The target was a Fido domain-containing protein.

Target sequence: MSIHYLSGEEVLTVGSRACGFEVTVGERPQFEANVARPAASAFGEDAFPDLWTKGAALLHAFATTQTLVDGNKRTAWAAAWTFLIINAAAPMFPASELDGDYAEQLVLQIAAGELSVEQIAVRLRDMAPQG

Starting nanobody, numbered sequentially rather than by an antibody scheme: QVQLQESGGGTVQPGGSLKLSCSAAPEYYNRFFLYGWFRQAPGQEREFVAGIIVYLDTTYYADSVKGRFTISRDNAMNAVYLQMNSVKAEDTAVYYCAAARDPYVGSGVGFKTYWGQGTQVTVSS

Computed backbone of the complex, before any changes:
């Protein structure tokens, strides 16, 4: 089964929707690297072996860098969950809402460099609502 | 207040076609990222039928309707449609439109789901 990786244009579209304003790239090379990160391979194997670690890698990349002029954290969150939803790791229409306070604290911890991609993946999977 | 409005329900013969529509209230036109259709037959739990991520044009279908139903959108009308072809008796149900806001971080939760009132589809000869 092929994975739908978000393009740079798709990331900006999703981020602009989440922010309520048009997000713009401030650091193009880092932006392209962030977009490409979930598909990265090392020694002939995926650096991020499952959908949750791939989503976490995307979230981490955008949350910990200043690649957009504004809206980095909101874009990071929206892009990661969009990736998980379009690849059927998370449900499109959850039966319950996410814990917004927990989500905000998690993003702040990520942005502060406190969590590894693997730790983020566990957190995202554990907080994901059931369909 | 978000209000989703379904239309197009009715009676259709087996093998026939029907098109359902879902629109959002004007003040919410650009707030929804995900639209979908669910259905509930008497004595059954509500089940997923089809979904679309509006800005990416990515579509999803339950196995039971794949190849027979098509979800689509019209950006100008801010509407989402369910084209039901080759309908079967098992498709008889109340069909609900669902919409979800963008996944984001902030004062709100990105996975809040909104529901329409439902429209009856009856497949009978």
């Amino acid at each position: 089964m092929s994975i739908h990786y978000l393009s740079g244009e798709e990331v900006l579209t999703v981020g602009s929707r989440a922010c309520g304003f048009e997000v713009t790239v401030g650091e193009r090379p880092q932006f392209e690297a962030n977009v490409a990160r979930p598909a990265a391979s090392a020694f002939g194997e995926d650096a991020f072996p499952d959908l949750w670690t791939k989503g976490a890698a995307l979230l981490h990349a955008f949350a910990t860098t200043q690649t957009l002029v504004d809206g980095n954290k909101r874009t990071a969150w929206a892009a990661a969950w969009t990736f998980l939803i379009i690849n059927a790791a998370a449900p499109m229409f959850p039966a319950s809402e996410l814990d917004g306070d927990y989500a905000e604290q998690l993003v702040l911890q990520i942005a502060a460099g406190e969590l590894s991609v693997e730790q983020i993946a566990v957190r995202l999977r554990d907080m994901a609502p059931q369909g | 207040q978000v209000q989703l409005q379904e239309s197009g329900g009715g009676t259709v013969q087996p093998g026939g076609s029907l098109k359902l529509s879902c629109s959002a209230a004007p003040e919410y036109y650009n707030r929804f990222f995900l639209y979908g259709w669910f259905r509930q037959a008497p004595g059954q739990e509500r089940e997923f039928v089809a979904g679309i991520i509006v800005y990416l044009d990515t579509t999803y279908y339950a196995d039971s309707v794949k190849g027979r139903f098509t979800i689509s959108r019209d950006n100008a009308m801010n509407a989402v449609y369910l084209q039901m072809n080759s309908v079967k008796a098992e498709d008889t149900a109340v069909y609900y439109c669902a919409a979800a806001r963008d996944p984001y971080v902030g004062s709100g939760v990105g996975f809040k789901t909104y529901w329409g009132q439902g429209t009856q589809v009856t497949v009978s000869s």

All structures and outcomes here are a model's predictions, plausible but never checked by experiment.

The first step gave the binder glutamate in place of Tyr55, phenylalanine in place of Thr58 and tryptophan in place of Tyr104. On the target, Tyr55 had lain against Thr13 and hydrogen-bonded to Arg17, Thr58 had grazed His4, and Tyr104 had brushed Ala18 and Trp77. With these engineered in, the target was predicted to find the binder a far tighter partner. Glu55 formed a salt bridge with target Arg17, and Phe58 settled against target His4 and Ile86, while Trp104's contacts stayed light. Charge pairing and extra buried surface may both have helped, though neither was tested alone. This became the running best.

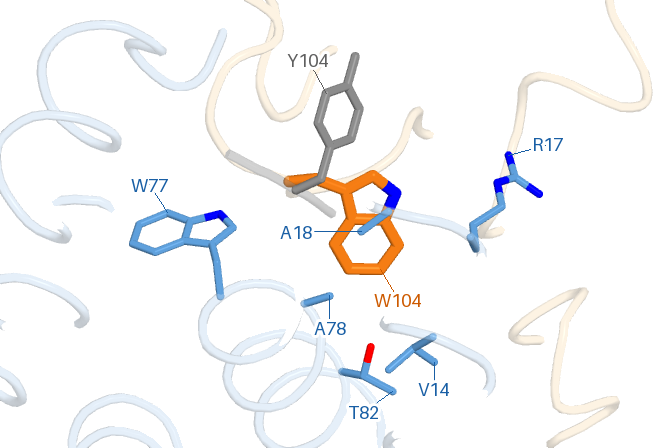
Tryptophan (orange) in place of binder Tyr104 (gray), with target residues including Arg17, Ala18 and Trp77 in blue. In every panel, a dashed line is a polar contact in that particular model; the text counts only contacts that most of the models share.

Next came glutamate in place of Asn30, phenylalanine in place of Ile53 and asparagine in place of Pro103. The backbones of Asn30 and Pro103 had hydrogen-bonded to target Arg17 and Trp77 respectively, and Ile53 had rested on target Ile86. Predicted binding was diminished. Phe53 reached target Thr82, Ile85, Ile86 and Met92, but the binder moved and the Trp77 bond disappeared. The bulkier ring or the loss of proline's rigidity may have disturbed the fit.

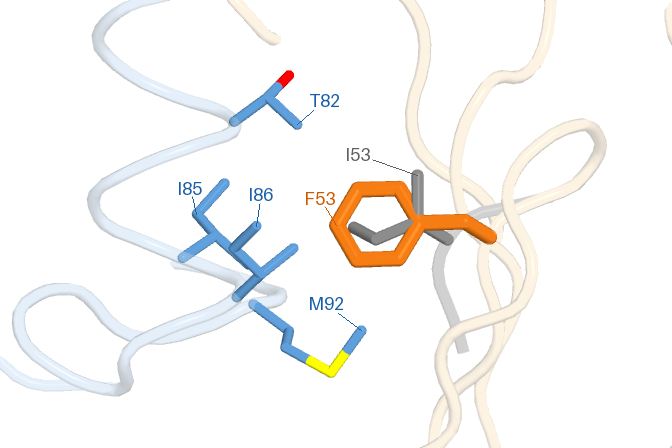
Phenylalanine in place of Ile53, with target Thr82, Ile85, Ile86 and Met92.

Another step tried leucine in place of Ile53, isoleucine in place of Ala98 and tyrosine in place of Ala100. Ile53 had sat against target Ile86, Ala98 had no stable partner, and Ala100 had skimmed target Met92. Computed affinity went down. Tyr100 found target Ile85 and Pro94, but Ile98 found nothing and Leu53 only grazed Thr82 and Ile86. Loosening the CDR2 contact perhaps cost more than the new ring supplied.

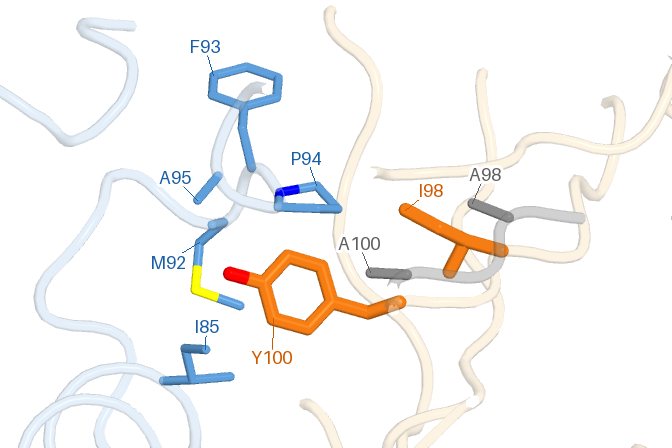
Tyrosine in place of Ala100 and isoleucine in place of Ala98, near target Ile85, Met92, Phe93 and Pro94.

Phenylalanine in place of both Leu34 and Gly36 was combined with glutamine in place of Glu55. Leu34 had touched target Ile85 and Met92, Gly36 had no lasting contact, and Glu55 had paired with target Arg17. Once these were adopted, the binder was expected to hold the target more loosely. Phe34 lost Met92, Phe36 hardly reached Ile85, and neutral Gln55 stayed beside Arg17 without a salt bridge. Either loss could have mattered.

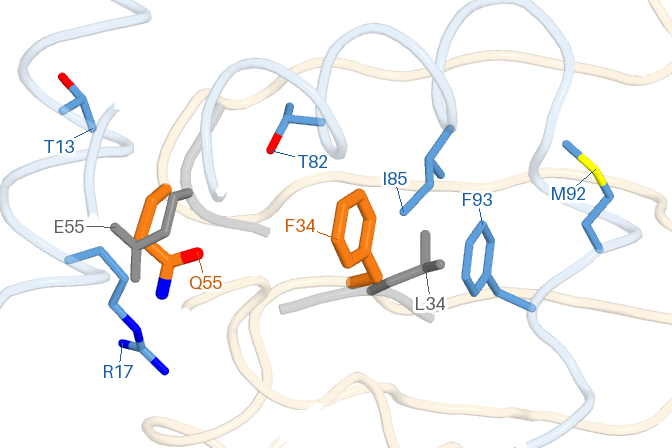
Phenylalanine in place of Leu34 and glutamine in place of Glu55, near target Arg17, Ile85 and Met92.

Isoleucine in place of Leu56 was then tested alone. This CDR2 leucine had nestled against Glu10, Thr13 and Val14 on a target helix. Carrying it, the binder was severely impaired in predicted binding relative to the running best. Ile56 kept Glu10 and Thr13 but lost Val14. The two side chains are isomers, so shape was the likely cause: isoleucine branches closer to the backbone and probably filled the site less well.

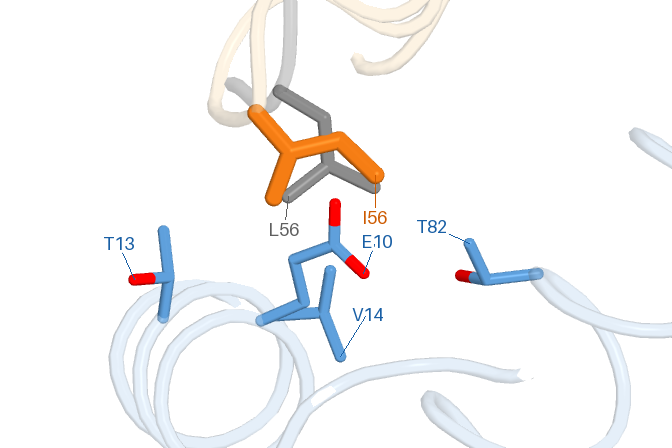
Isoleucine in place of Leu56, with target Glu10, Thr13, Val14 and Thr82.

The following step used valine in place of Ile53, serine in place of Phe58 and aspartate in place of Pro103. The old residues had engaged target Ile86, His4 with Ile86, and Trp77, respectively. With these installed, the model predicted a far inferior binder and could not place it reliably. Shrinking two hydrophobic contacts while adding a charge to CDR3 may have been responsible, but there were no dependable contacts to check.

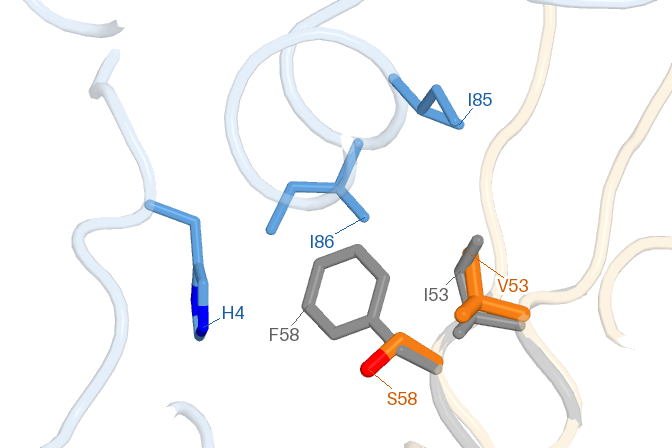
Serine in place of Phe58 and valine in place of Ile53, overlaid on the earlier pose near target His4, Ile85 and Ile86.

Isoleucine in place of Leu56 returned, with alanine in place of Trp104 and leucine in place of Thr113. Leu56 had covered its helix site, Trp104 had brushed target Ala18 and Trp77, and Thr113 had lain against target Phe93 and Pro94. The target was predicted to find this a much looser partner. No trustworthy binding arrangement emerged. Ile56 had already been costly alone, so this said little about the other mutations.

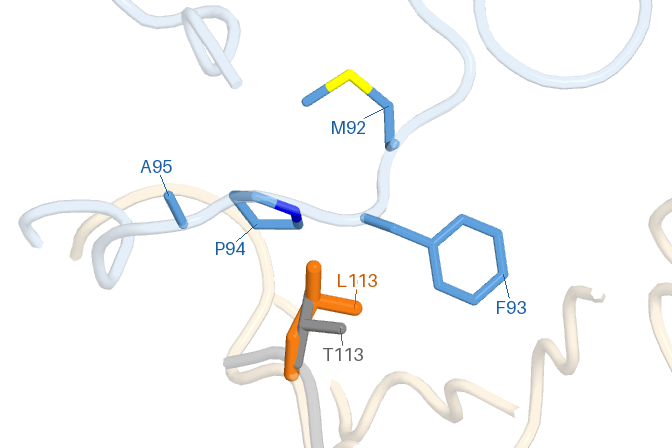
Leucine in place of Thr113, overlaid on the earlier pose near target Met92, Phe93, Pro94 and Ala95.

Isoleucine in place of Leu34, arginine in place of Leu56 and tryptophan in place of Ala98 were examined together. Leu34 had met target Ile85 and Met92, Leu56 had met Glu10, Thr13 and Val14, and Ala98 had no steady partner. Modelled binding was weakened. Arg56 made a salt bridge with target Glu9, Ile34 moved to Thr82 and Trp98 reached Ile85. However, the binder slid, and its Ile53 and Phe58 both left target Ile86. The new charge pair apparently did not repay the lost packing.

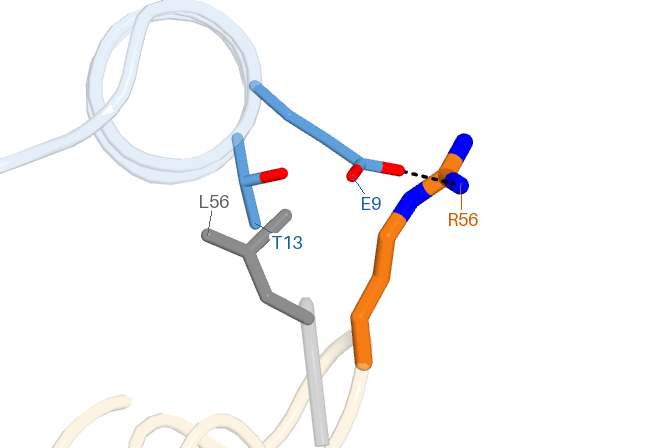
Arginine in place of Leu56, with the old binder overlaid on the new pose, near target Glu9 and Thr13.

Valine in place of Leu56 probed the site at target Glu10, Thr13 and Val14 with another single mutation. Computed affinity fell sharply, and the model could not settle on a placement. Valine is shorter than leucine and branches like isoleucine, which suggested that being hydrophobic was not enough here.

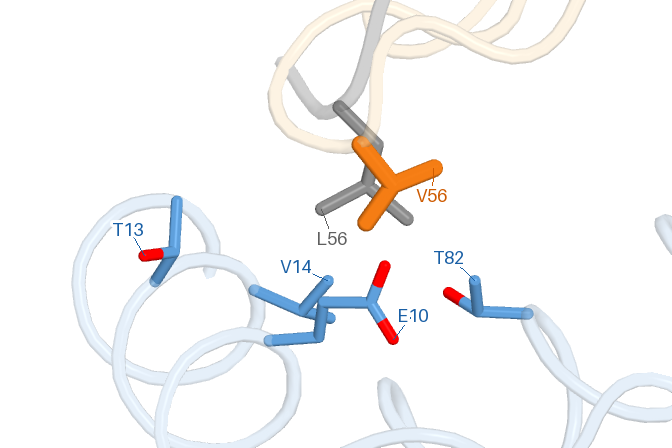
Valine in place of Leu56, with target Glu10, Thr13, Val14 and Thr82.

The binder next received alanine in place of Phe58, histidine in place of Phe111 and isoleucine in place of Thr113. On the target, Phe58 had touched His4 and Ile86, and Thr113 had touched Phe93 and Pro94. Phe111 had contacted Trp81, Ile85 and Leu98, with a backbone hydrogen bond to Leu98. This variant was expected to bind more loosely. The binder repositioned, leaving Ala58 without a partner, His111 with only Pro94 and Ile113 with only Phe93. The losses were too widespread to blame on one mutation.

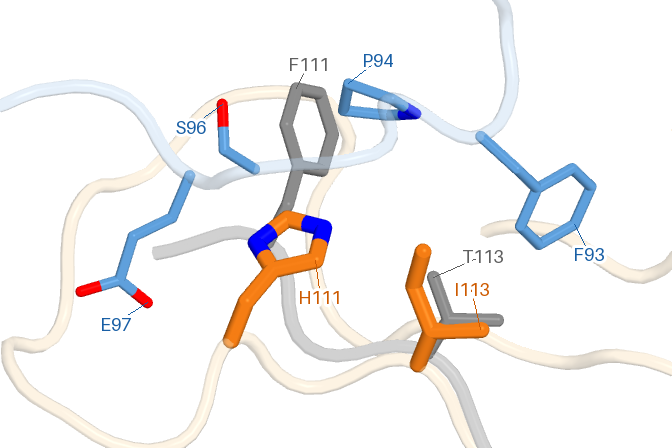
Histidine in place of Phe111 and isoleucine in place of Thr113, with the old binder overlaid on the new pose, near target Phe93, Pro94 and Glu97.

Then came tryptophan in place of Phe33, methionine in place of Gly36 and tyrosine in place of Thr113. Phe33 had skimmed target Arg17 and Ile85, Gly36 had no regular contact, and Thr113 had rested on target Phe93 and Pro94. Carrying these, the binder was essentially unchanged in predicted binding. Trp33 leaned on Arg17, Met36 stayed unengaged, and Tyr113 contacted target Met92 and Phe93, hydrogen-bonding to the latter's backbone. Binder Leu34 lost target Ile85, so gains and losses may have cancelled. The running best stayed.

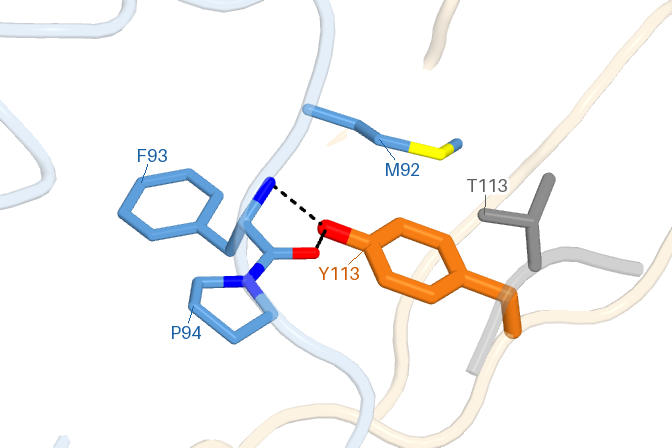
Tyrosine in place of Thr113, with target Met92, Phe93 and Pro94.

Valine in place of Ile53, phenylalanine in place of Leu56 and isoleucine in place of Pro103 altered the contacts with target Ile86, the Glu10 to Val14 stretch and Trp77, respectively. With these installed, the binder was modelled as markedly inferior. Val53 kept Ile86, Phe56 traded Thr13 for Thr82, and Ile103 lost touch with the target. The binder also shifted, and its Arg31 and Asp102 lost contacts with target Arg17. An oversized ring at 56 or a less constrained CDR3 could have caused that.

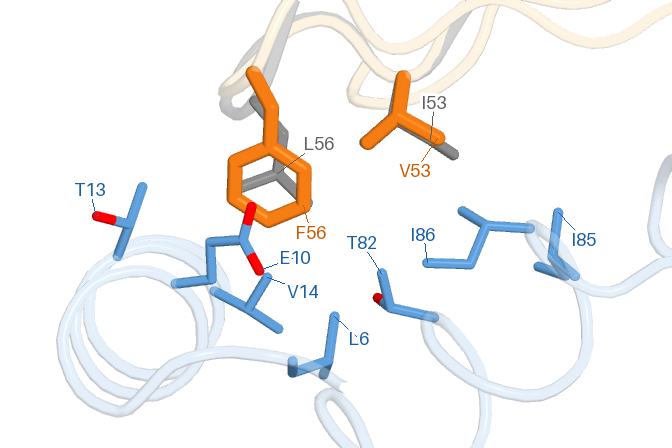
Phenylalanine in place of Leu56 and valine in place of Ile53, near target Glu10, Val14, Thr82 and Ile86.

A further step put alanine in place of Leu56, glutamate in place of Gly110 and valine in place of Thr113. Leu56 had occupied its helix site, Gly110 had grazed target Leu98, and Thr113 had met target Phe93 and Pro94. The target was expected to find this a far looser partner. The model gave no reliable complex. Stripping Leu56 to a methyl group was the obvious suspect, though it was not isolated.

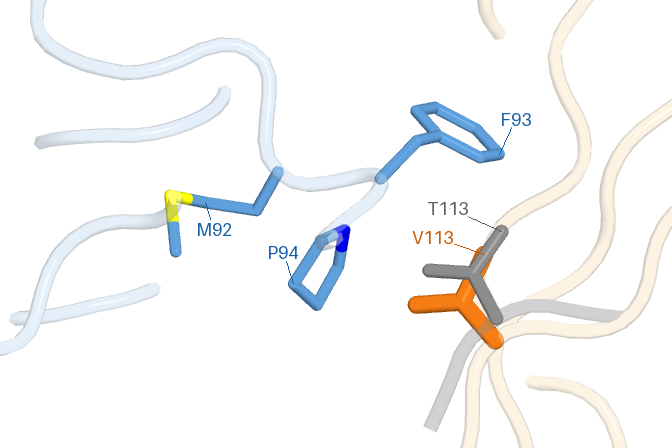
Valine in place of Thr113, overlaid on the earlier pose near target Met92, Phe93 and Pro94.

Leucine in place of Thr113, which had touched target Phe93 and Pro94, was then examined alone. Predicted binding was reduced. Leu113 kept Phe93 but lost Pro94, and binder Arg31 lost its backbone hydrogen bond to target Arg17. A purely hydrocarbon side chain may have suited this target loop less well than one bearing a hydroxyl.

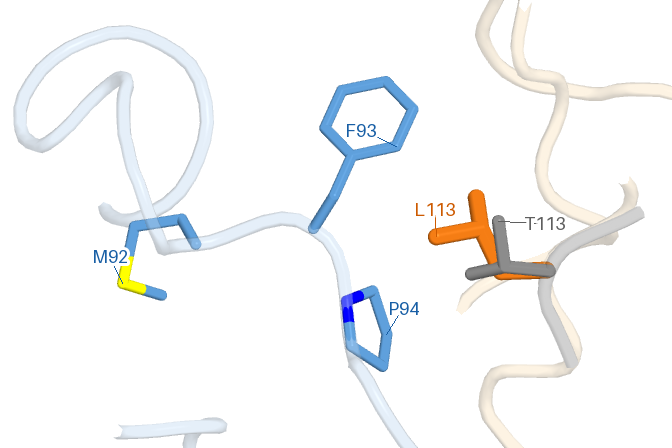
Leucine in place of Thr113, with target Met92, Phe93 and Pro94.

Valine in place of Phe58 changed the residue lying against target His4 and Ile86. Computed affinity went up. Val58 itself only brushed His4, but binder Tyr60 gained a hydrogen bond to the backbone of target Ile86 and a contact with Met92, and binder Ala100 reached target Phe93. Although binder Leu34 and Tyr60 lost target Ile85, the smaller side chain seemingly let its neighbours seat better. This became the running best.

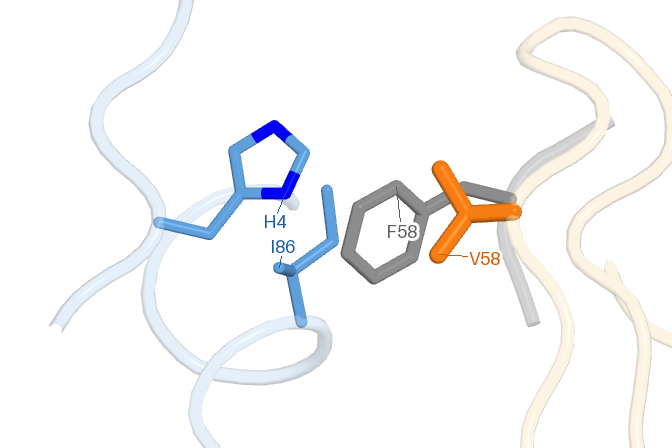
Valine in place of Phe58, with target His4 and Ile86.

Onto that went glycine in place of Asn30, phenylalanine in place of Tyr35 and glutamine in place of Phe111. Asn30's backbone had bonded to target Arg17, Tyr35 had skimmed target Phe93, and Phe111 had contacted target Ile85, Pro94, Leu98 and Pro129. Once these were adopted, the binder was predicted to bind more tightly. Gly30 and Phe35 kept their predecessors' contacts, while Gln111 merely grazed target Ala95. Elsewhere, binder Trp104 gained target Trp81 and a backbone hydrogen bond to Trp77, and binder Gly108 bonded through its backbone to target Glu97. CDR3 may have resettled more favorably, though no single mutation could be credited. All three were carried forward.

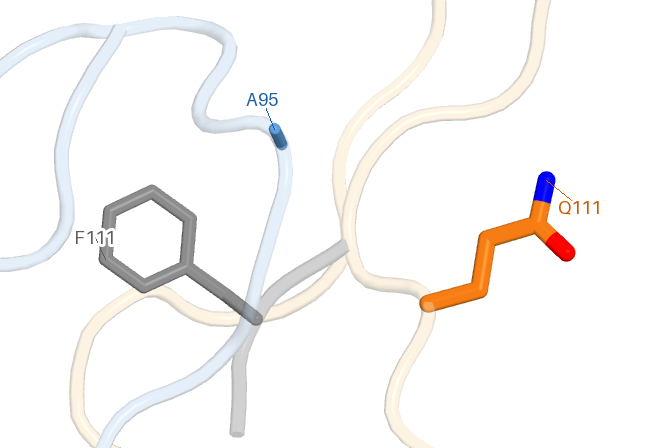
Glutamine in place of Phe111, with the old binder overlaid on the new pose, near target Ala95.

Lysine in place of Arg31, tyrosine in place of Ala98 and methionine in place of Gly110 followed. The backbones of Arg31 and Gly110 had bonded to target Arg17 and Glu97 respectively, and Ala98 had touched target Phe93. Against the running best, this binder was impaired in modelled binding. Lys31 kept its bond, but the binder moved, Tyr98 switched to target Met92 and Met110 lost Glu97. Added bulk at two small positions probably disrupted the fit.

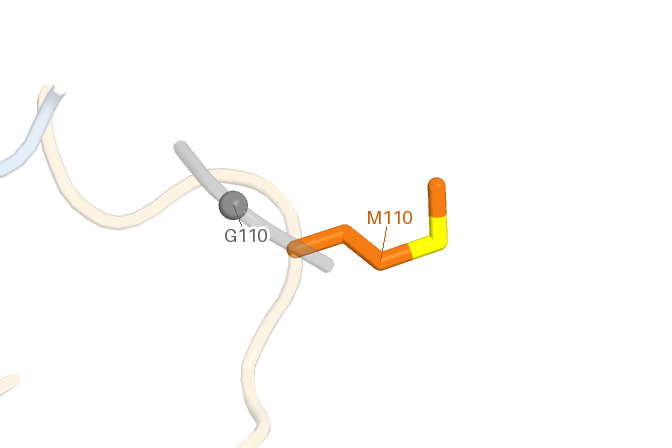
Methionine in place of Gly110, with the old binder overlaid on the new pose and no target residue close enough to draw.

Aspartate in place of Arg31 was joined by valine in place of Glu55 and leucine in place of Thr113. Arg31 and Glu55 had held target Arg17 by a backbone hydrogen bond and a salt bridge, and Thr113 had bonded to the backbone of target Phe93 and Pro94. With these installed, the binder was predicted to be inferior. Asp31 kept its bond, but Val55 touched only target Thr13, and Leu113 slid to Met92, Ala95 and Ser96 as the binder shifted. Losing polar anchors at two sites was the likely cost.

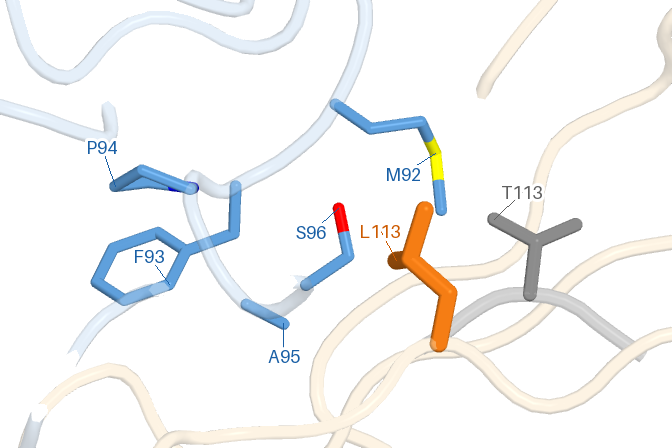
Leucine in place of Thr113, with target Met92, Phe93, Pro94, Ala95 and Ser96.

The best design overall carried Gly30, Phe35, Glu55, Val58, Trp104 and Gln111. It was predicted to bind far better than the starting nanobody, with a confidently modelled interface.

Final sequence: QVQLQESGGGTVQPGGSLKLSCSAAPEYYGRFFLFGWFRQAPGQEREFVAGIIVELDVTYYADSVKGRFTISRDNAMNAVYLQMNSVKAEDTAVYYCAAARDPWVGSGVGQKTYWGQGTQVTVSS

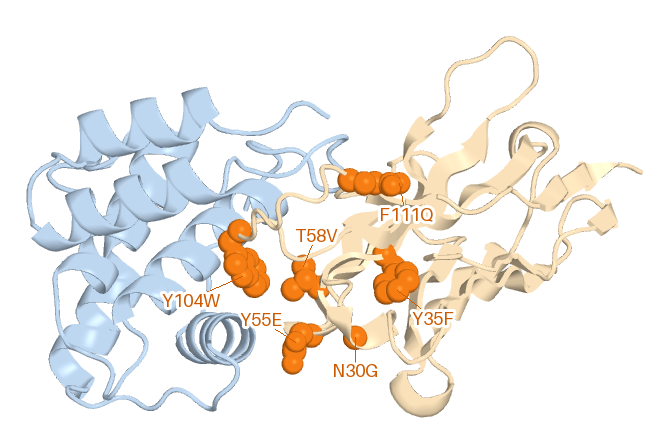
The final complex, with the target pale blue, the binder pale orange and the side chains that differ from the start as orange spheres.

The predictions favored surrounding target Arg17 with acidic side chains at binder positions 55 and 102 and with the backbone of residues 30 to 32. Most clearly, they favored leucine at 56 against target Glu10, Thr13 and Val14, since every variant that replaced it fared worse. The target's hydrophobic patch at Ile85, Ile86, Met92 and Phe93 suited binder Phe33, Leu34, Phe38, Ile53 and Tyr60, alongside alanines at 98 and 100 and valine rather than phenylalanine at 58.

In CDR3, the favored design set Trp104 against target Trp77 and Trp81, offered Arg101 and the backbone of residues 107 to 110 to target Glu97, and used Thr113 to hydrogen-bond to the target backbone at Phe93 and Pro94. The predictions argued against replacing Leu56 or putting an aliphatic residue at 113. More tentatively, because these mutations only came in combinations, they argued against neutralizing Glu55, replacing Ile53 or Pro103, and enlarging Ala98 or Gly110.